# A minibinder against the small subunit of nitrite reductase

At the end of a short helix on our target sits an arginine, in the middle of a run of positively charged residues. Beside it lie a strand and a patch of nonpolar side chains. The target is the small subunit of nitrite reductase (NADH) from Actinomycetes.

Here is its sequence: MTEWVEVATLQELRRRKRKLVIIGDTRIALFLVDDRVYALADTCVHKQRSLTKGTVLHGRVICPGHQWAFDLESGRADDRDECQPTHDVRIDDSTVYLDPRPHPAPHRALQEARMSKEP

And here is our starting binder, 64 residues long: SRELRHQLRILRRYLIRLMRKLRRKGASEAALRQVTREYRQDQRELREIDADDEKEGPDTRYVQ

Predicted complex (target, then binder):
Amino acid sequence: MTEWVEVATLQELRRRKRKLVIIGDTRIALFLVDDRVYALADTCVHKQRSLTKGTVLHGRVICPGHQWAFDLESGRADDRDECQPTHDVRIDDSTVYLDPRPHPAPHRALQEARMSKEP
Amino acid sequence: SRELRHQLRILRRYLIRLMRKLRRKGASEAALRQVTREYRQDQRELREIDADDEKEGPDTRYVQ
Repeated sequence: MTEWVEVATLQELRRRKRKLVIIGDTRIALFLVDDRVYALADTCVHKQRSLTKGTVLHGRVICPGHQWAFDLESGRADDRDECQPTHDVRIDDSTVYLDPRPHPAPHRALQEARMSKEP
Repeated sequence: SRELRHQLRILRRYLIRLMRKLRRKGASEAALRQVTREYRQDQRELREIDADDEKEGPDTRYVQ
């Protein structure tokens, strides 16, 4: 049974387009882009820098380490096979919930599971 | 902070590369201006977050 965790409101995220959320030992970065909320593990897989402190441009979050850019939807790094873990997000009546369990995907298999999503 | 200045420098470099790429694909001047607007908006947010962190320490919220 997945326990959805309330982590933010849309109003809050419209003011600050990113937020760091800590659930237990799990650090998760939230990003609001074009009315969609994305959730990625906050600790960059490369140098353990905080993605909440990175920047968001053109559907990517750019880590300040060596400019690794991660796709907000898939977590995939542009120049590498590595993926930043992502979390499922649900928005209900302007309240943002997330699943604290990250997507259980190795680097390659993540794309197969996520690309089969349906509108 | 000095880390923020480093982040902004990296971001500017990424923006320049992105704009060159979009021009090669035939992006309009309006599309390029839209990307630039996103960049400037994100810079402002980074500065606000950095200022809040300095005032109050971590802006982390625990959700239990």

Every structure and outcome here reflects how a prediction sees the interface, with nothing measured in a lab.

The binder's first helix lies across target L57, I62 and Q67. Its second runs from target L57 toward that arginine, R16, and a loop leads into a short strand beside target L20 and I22. We compare each mutant with the template, meaning the best design so far, and mutations carry forward only when they improve on it.

## The helices and the tail beyond them

We begin with L18→P and E45→W, and computed binding goes down. Binder L18 rests against target L57 and H58, while binder E45 meets target K17. The mutant cannot be placed reliably. Proline may disrupt the first helix, but the bulky tryptophan could also contribute.

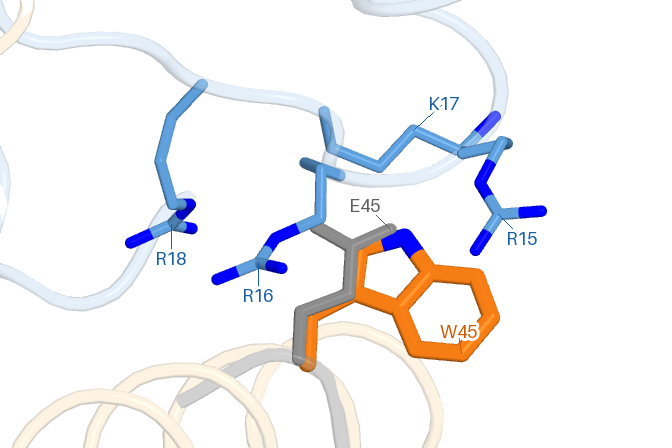
E45→W near target R15, R16, K17 and R18, with the old side chain gray, the new one orange and target residues blue. Only one of the repeated predictions is pictured each time, with dashes for its possible hydrogen bonds; the description keeps to bonds found in a majority of the models.

L46→N with R61→D is predicted to weaken binding. Binder L46, on the second helix, leans on target R18, and binder R61, on the strand, sits near the like charge of target K19. Reversing that charge looks attractive, yet no dependable pose emerges. Perhaps the leucine is missed, or aspartate suits a strand poorly.

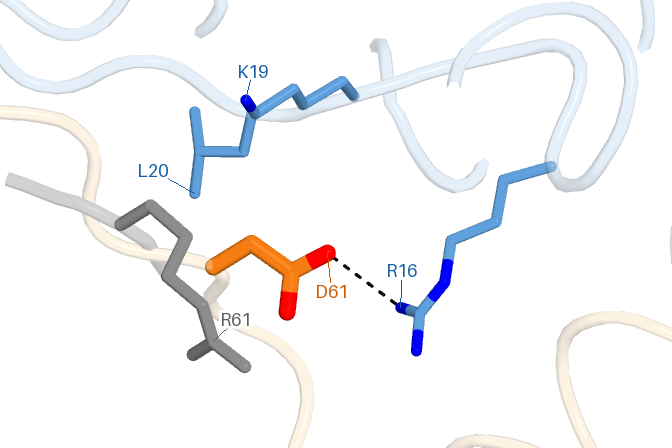
R61→D beside target R16, K19 and L20.

H6→I and Y14→V, both on the first helix, leave computed binding about level. Position 6 has no steady partner either way. Binder Y14 covers target L57, I62 and A69, whereas valine reaches only I62. The ring seems dispensable here, although new contacts from the second helix may compensate.

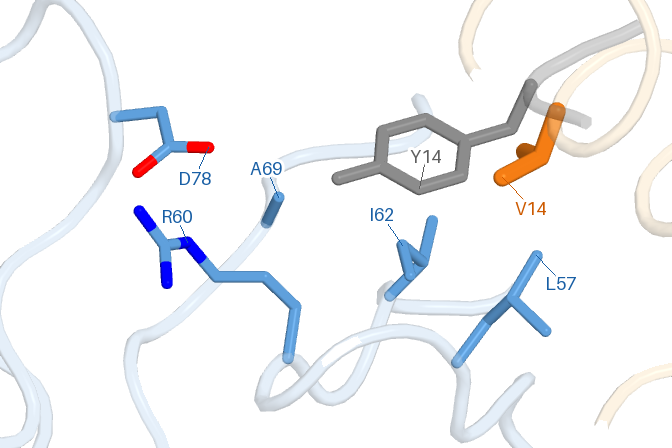
Y14→V among target L57, R60, I62, A69 and D78.

For D42→S with E45→D, the predicted effect is strongly negative. Binder D42 forms a salt bridge with target R18 and a hydrogen bond to the backbone of target V56, and binder E45 touches target K17. Shorter side chains on the second helix may fall short of these partners, though the mutant's placement is uncertain.

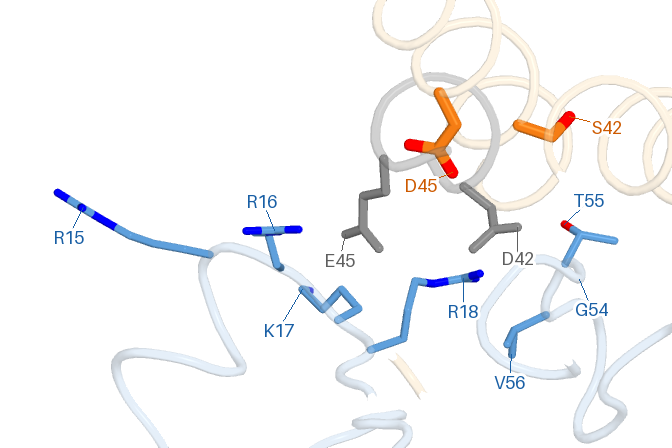
D42→S and E45→D laid onto the template's pose, near target K17, R18, T55 and V56.

D59→Q, alone in the loop, gives a poorer predicted binder. The aspartate pairs with target R16, and with glutamine the complex is poorly defined. Charge and length both change, so either could matter.

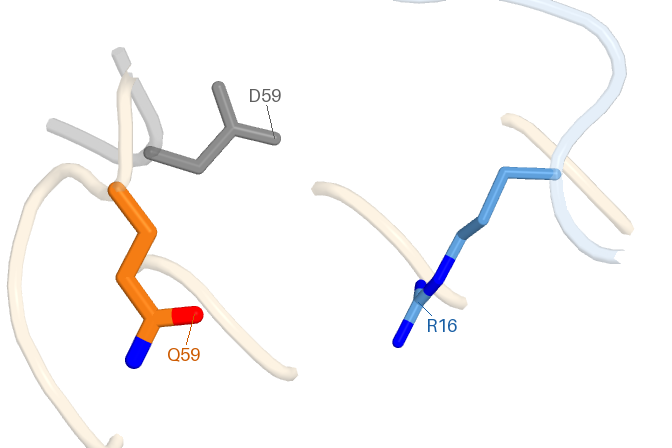
D59→Q next to target R16.

The mutant carrying I10→H and E38→Y is far inferior by the score. Binder I10 lies against target Q67, while binder E38 only grazes target L57 and H58. Putting a polar ring in place of isoleucine may be costly, but we have no trustworthy pose and cannot separate the mutations.

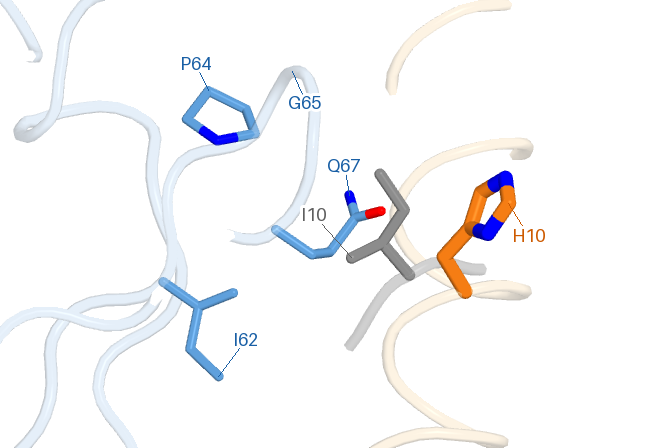
I10→H among target I62, P64, G65 and Q67.

## The strand and its approaching loop

With Q7→D and T60→Y, computed binding goes up, and this mutant becomes the template. On the first helix, Q7 only brushes target P64, whereas D7 settles against it and forms a salt bridge with target R49. On the strand, Y60 keeps threonine's partners, target L20 and I22. The charge pairing, the broader aromatic surface or both could be helping.

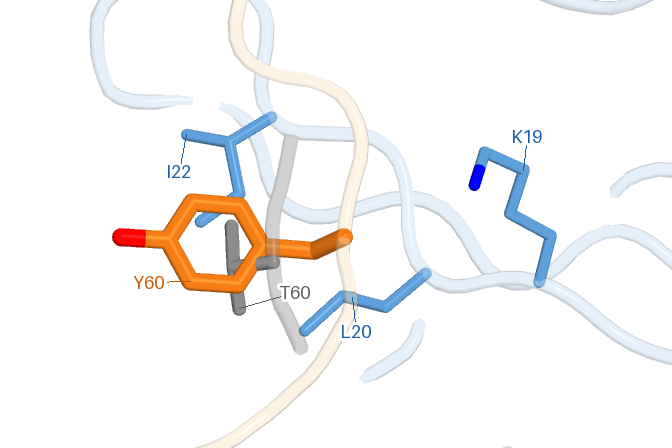
T60→Y beside target K19, L20 and I22.

D42→R with V63→I is predicted to strengthen binding, so both carry forward. Binder R42 stays against target V56 but gives up aspartate's salt bridge and hydrogen bond. Binder I63 meets target V7, replacing valine's contacts with target V5 and I23 and its backbone pairing. Elsewhere, binder I10 gains target I62, and binder D7 loses its salt bridge. These exchanges do not readily explain the improvement.

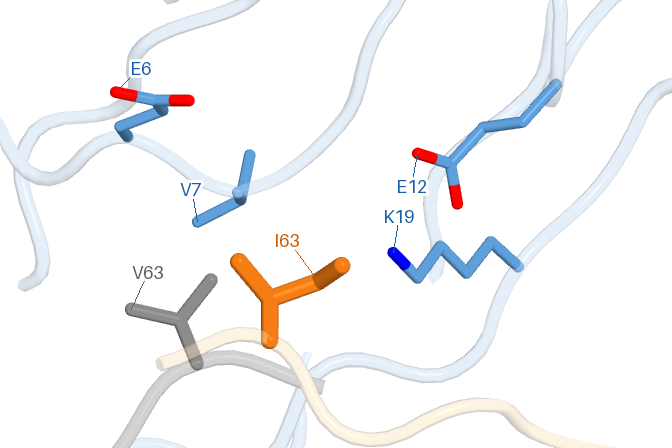
V63→I near target E6, V7, E12 and K19, with the old binder laid onto the new pose.

D53→Y and D59→L make a much poorer predicted binder, with no well-defined placement. In this template, binder D53, late in the second helix, holds a salt bridge to target R16, which binder D59 hardly reaches. Two hydrophobic replacements plausibly suit this charged patch badly.

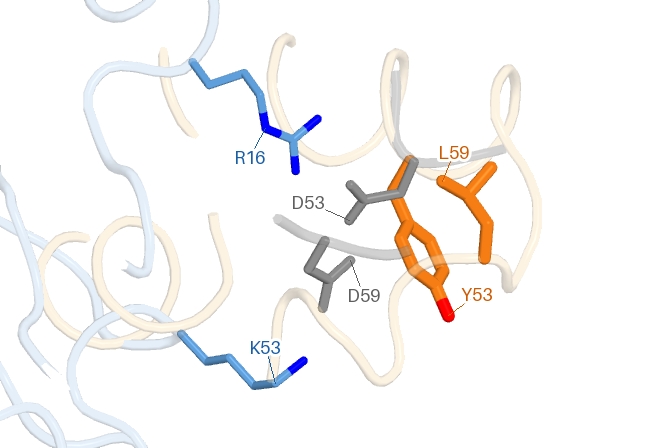
D53→Y and D59→L laid onto the template's pose, near target R16 and K53.

Now take D59→N alone: it is far superior by the score and becomes the template. Where aspartate merely skims target R16, asparagine nestles against target R16 and K19 and hydrogen bonds to the backbone of target R18. Its own backbone pairs with target L20, and binder D52 and E56 gain contacts with target R16. Unlike aspartate, an amide can donate a hydrogen bond. Glutamine can too, so its earlier result suggests that length, or the surrounding template, also matters.

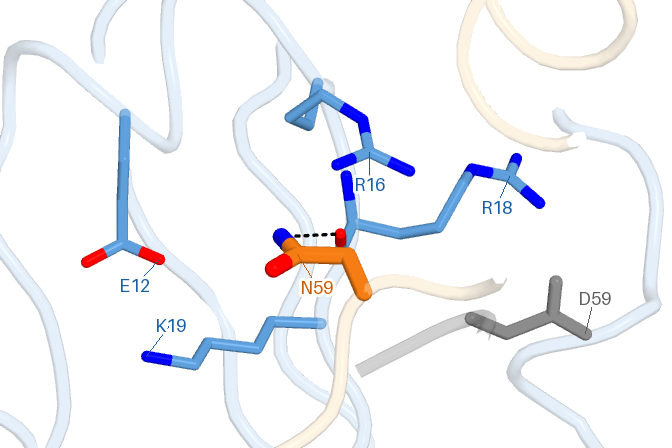
D59→N among target E12, R16, R18 and K19, with the old binder laid onto the new pose.

## The helix faces and the basic patch

I10→L with I49→W sends computed binding sharply down. Binder I10 now fits against target I62, P64 and Q67, and binder I49 lies along target K17 and R18. The prediction finds no convincing arrangement for the mutant. Leucine's different branching or tryptophan's bulk may spoil the fit.

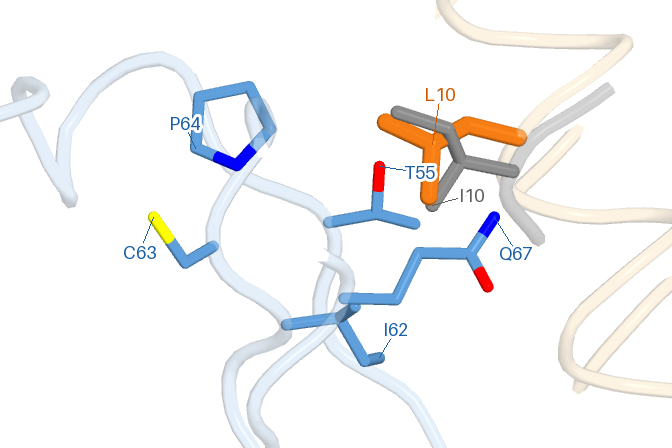
I10→L among target T55, I62, P64 and Q67.

The predicted effect of V35→Y, on the second helix, is strongly negative. Valine makes only glancing contact with target L57 and H58, while tyrosine presses on H58. The first helix's contacts then rearrange, with binder I10 losing target Q67 and binder Y14 losing its hydrogen bond to target D78. The ring probably needs more room than this spot offers.

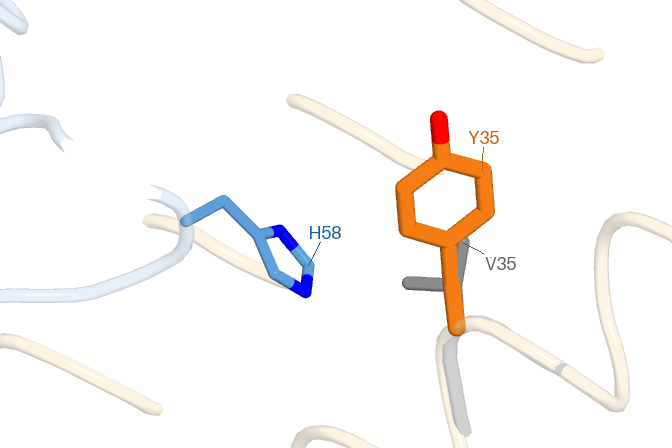
V35→Y beside target H58, with the old binder laid onto the new pose.

H6→Y and I49→D are predicted to weaken binding greatly. Tyrosine keeps histidine's hydrogen bond to the backbone of target P64. Aspartate, however, abandons target K17 and R18 and scarcely reaches R16, and the whole binder shifts. Position 49 may need to cover the hydrocarbon stems of those basic residues more than match their charge.

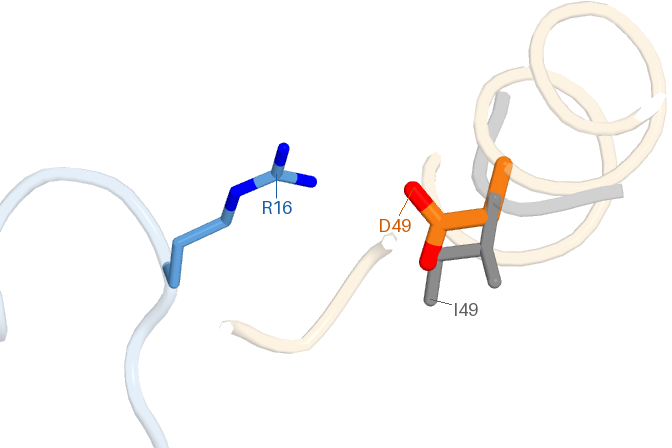
I49→D near target R16, with the old binder laid onto the new pose.

D52→I, by itself, is far inferior by the score. The aspartate sits against target R16 near the end of the second helix, and the mutant has no reliable pose. A branched, nonpolar side chain is presumably a poor neighbor for that arginine's charged tip.

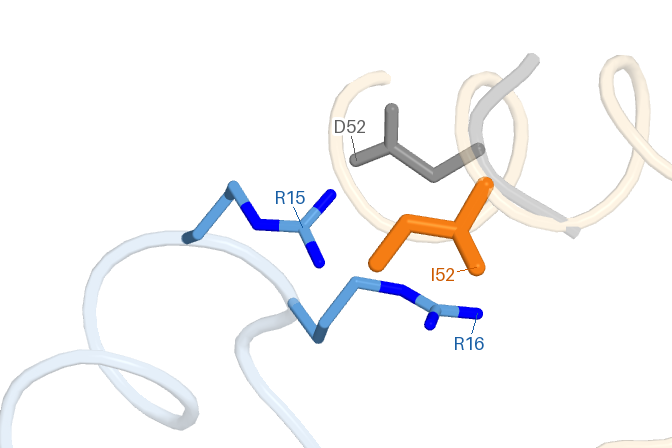
D52→I laid onto the template's pose, beside target R15 and R16.

## The first helix and the strand

R17→G with R61→A makes essentially no predicted difference, so the template stays. Binder R17 has only a marginal contact with target Q67, which glycine drops. Binder A61 loses arginine's hydrogen bond to target E6 but keeps the backbone pairing with target L20 and I22, suggesting that the backbone does the main work here.

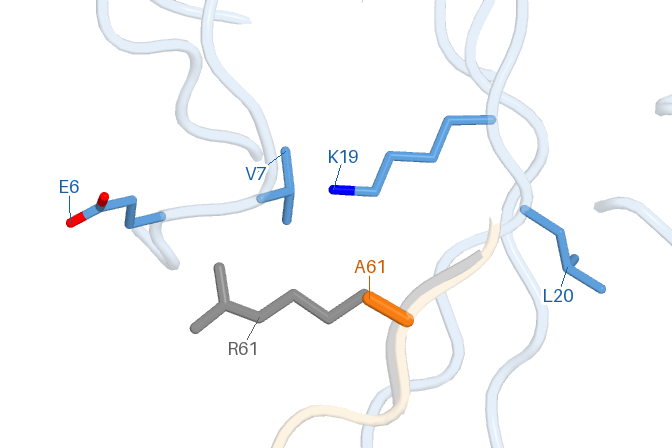
R61→A near target E6, V7, K19 and L20.

With L15→F and R61→G, computed binding goes down steeply. Phenylalanine retains leucine's contact with target L57, but glycine loses the strand pairing and only brushes target K19. Since alanine is tolerated, glycine's flexibility is a likely cause, although the larger ring at 15 may share the blame.

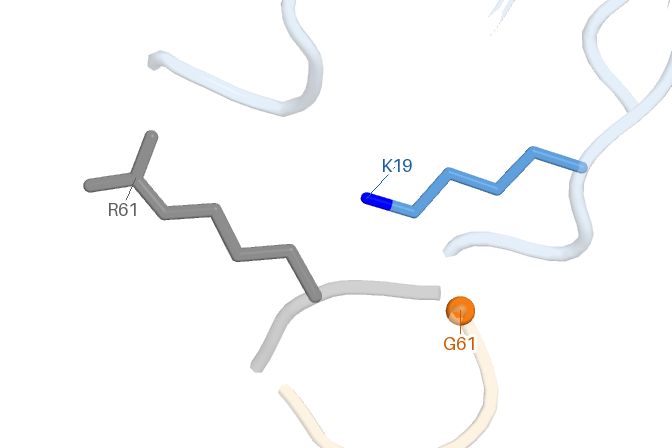
R61→G beside target K19, with the old binder laid onto the new pose.

Y14→W with Y60→F yields a much poorer predicted binder. Tryptophan keeps tyrosine's nonpolar partners, adds target R60, and trades the hydrogen bond to target D78 for one to the backbone of target L57. Binder F60 loses tyrosine's hold on target L20, and binder H6, I10 and L46 each lose a contact. The bigger ring may displace the helices, or the strand may loosen.

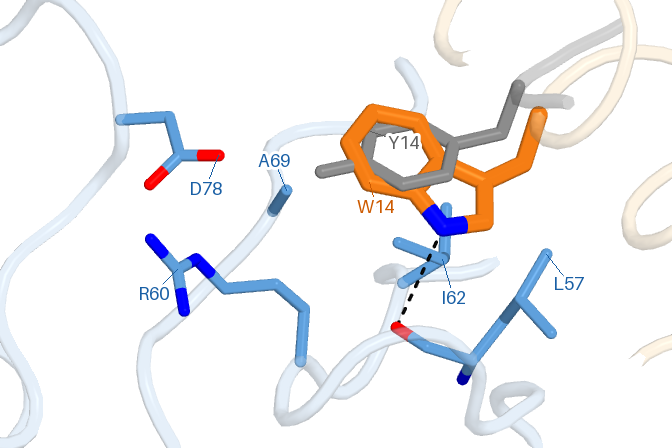
Y14→W among target L57, R60, I62, A69 and D78.

I10→F with D53→L has a strongly negative predicted effect. Phenylalanine may crowd the spot that isoleucine fills against target I62, P64 and Q67, and leucine cannot keep the salt bridge to target R16. The mutant's pose is too uncertain to check either idea.

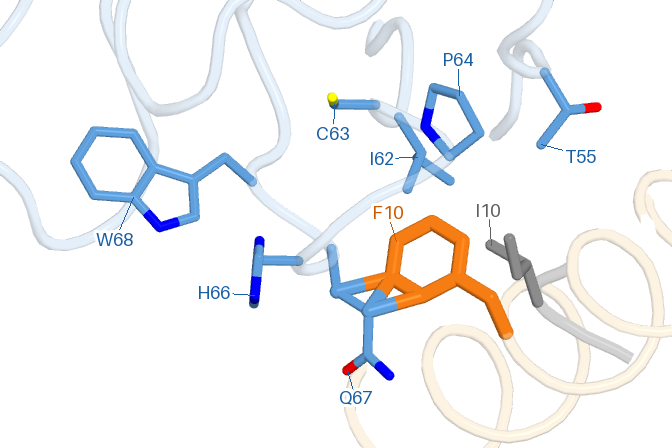
I10→F among target T55, I62, P64, Q67 and W68.

## The whole interface

The best design overall carries Q7→D, D42→R, D59→N, T60→Y and V63→I. It is far superior to the start by the score, and its interface is predicted with confidence.

Its sequence is: SRELRHDLRILRRYLIRLMRKLRRKGASEAALRQVTREYRQRQRELREIDADDEKEGPNYRYIQ

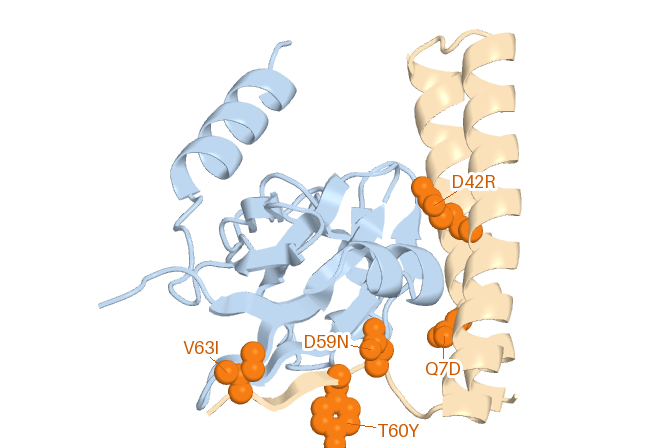
The final complex, with the target pale blue, the binder pale orange and side chains that differ from the start as orange spheres.

So what does this target want? The predictions favor nonpolar cover for target L57 and I62, supplied by binder I10, L11, Y14, L15 and L18. Isoleucine looks safest at 10, although every replacement comes with a second mutation. Valine is tolerated at 14, and position 35 does better small.

Around target R16, they favor acidic residues at binder positions 52, 53 and 56, with an aliphatic side chain at 49 along target K17 and R18. The clearest single preference is asparagine at binder position 59, leading into a strand whose backbone pairs with target L20, I22 and G24, with binder Y60 resting on target L20.

They argue against bulk at binder position 35 and hydrophobic replacements for the acids facing target R16. More tentatively, they also disfavor proline in the first helix and glycine in the strand.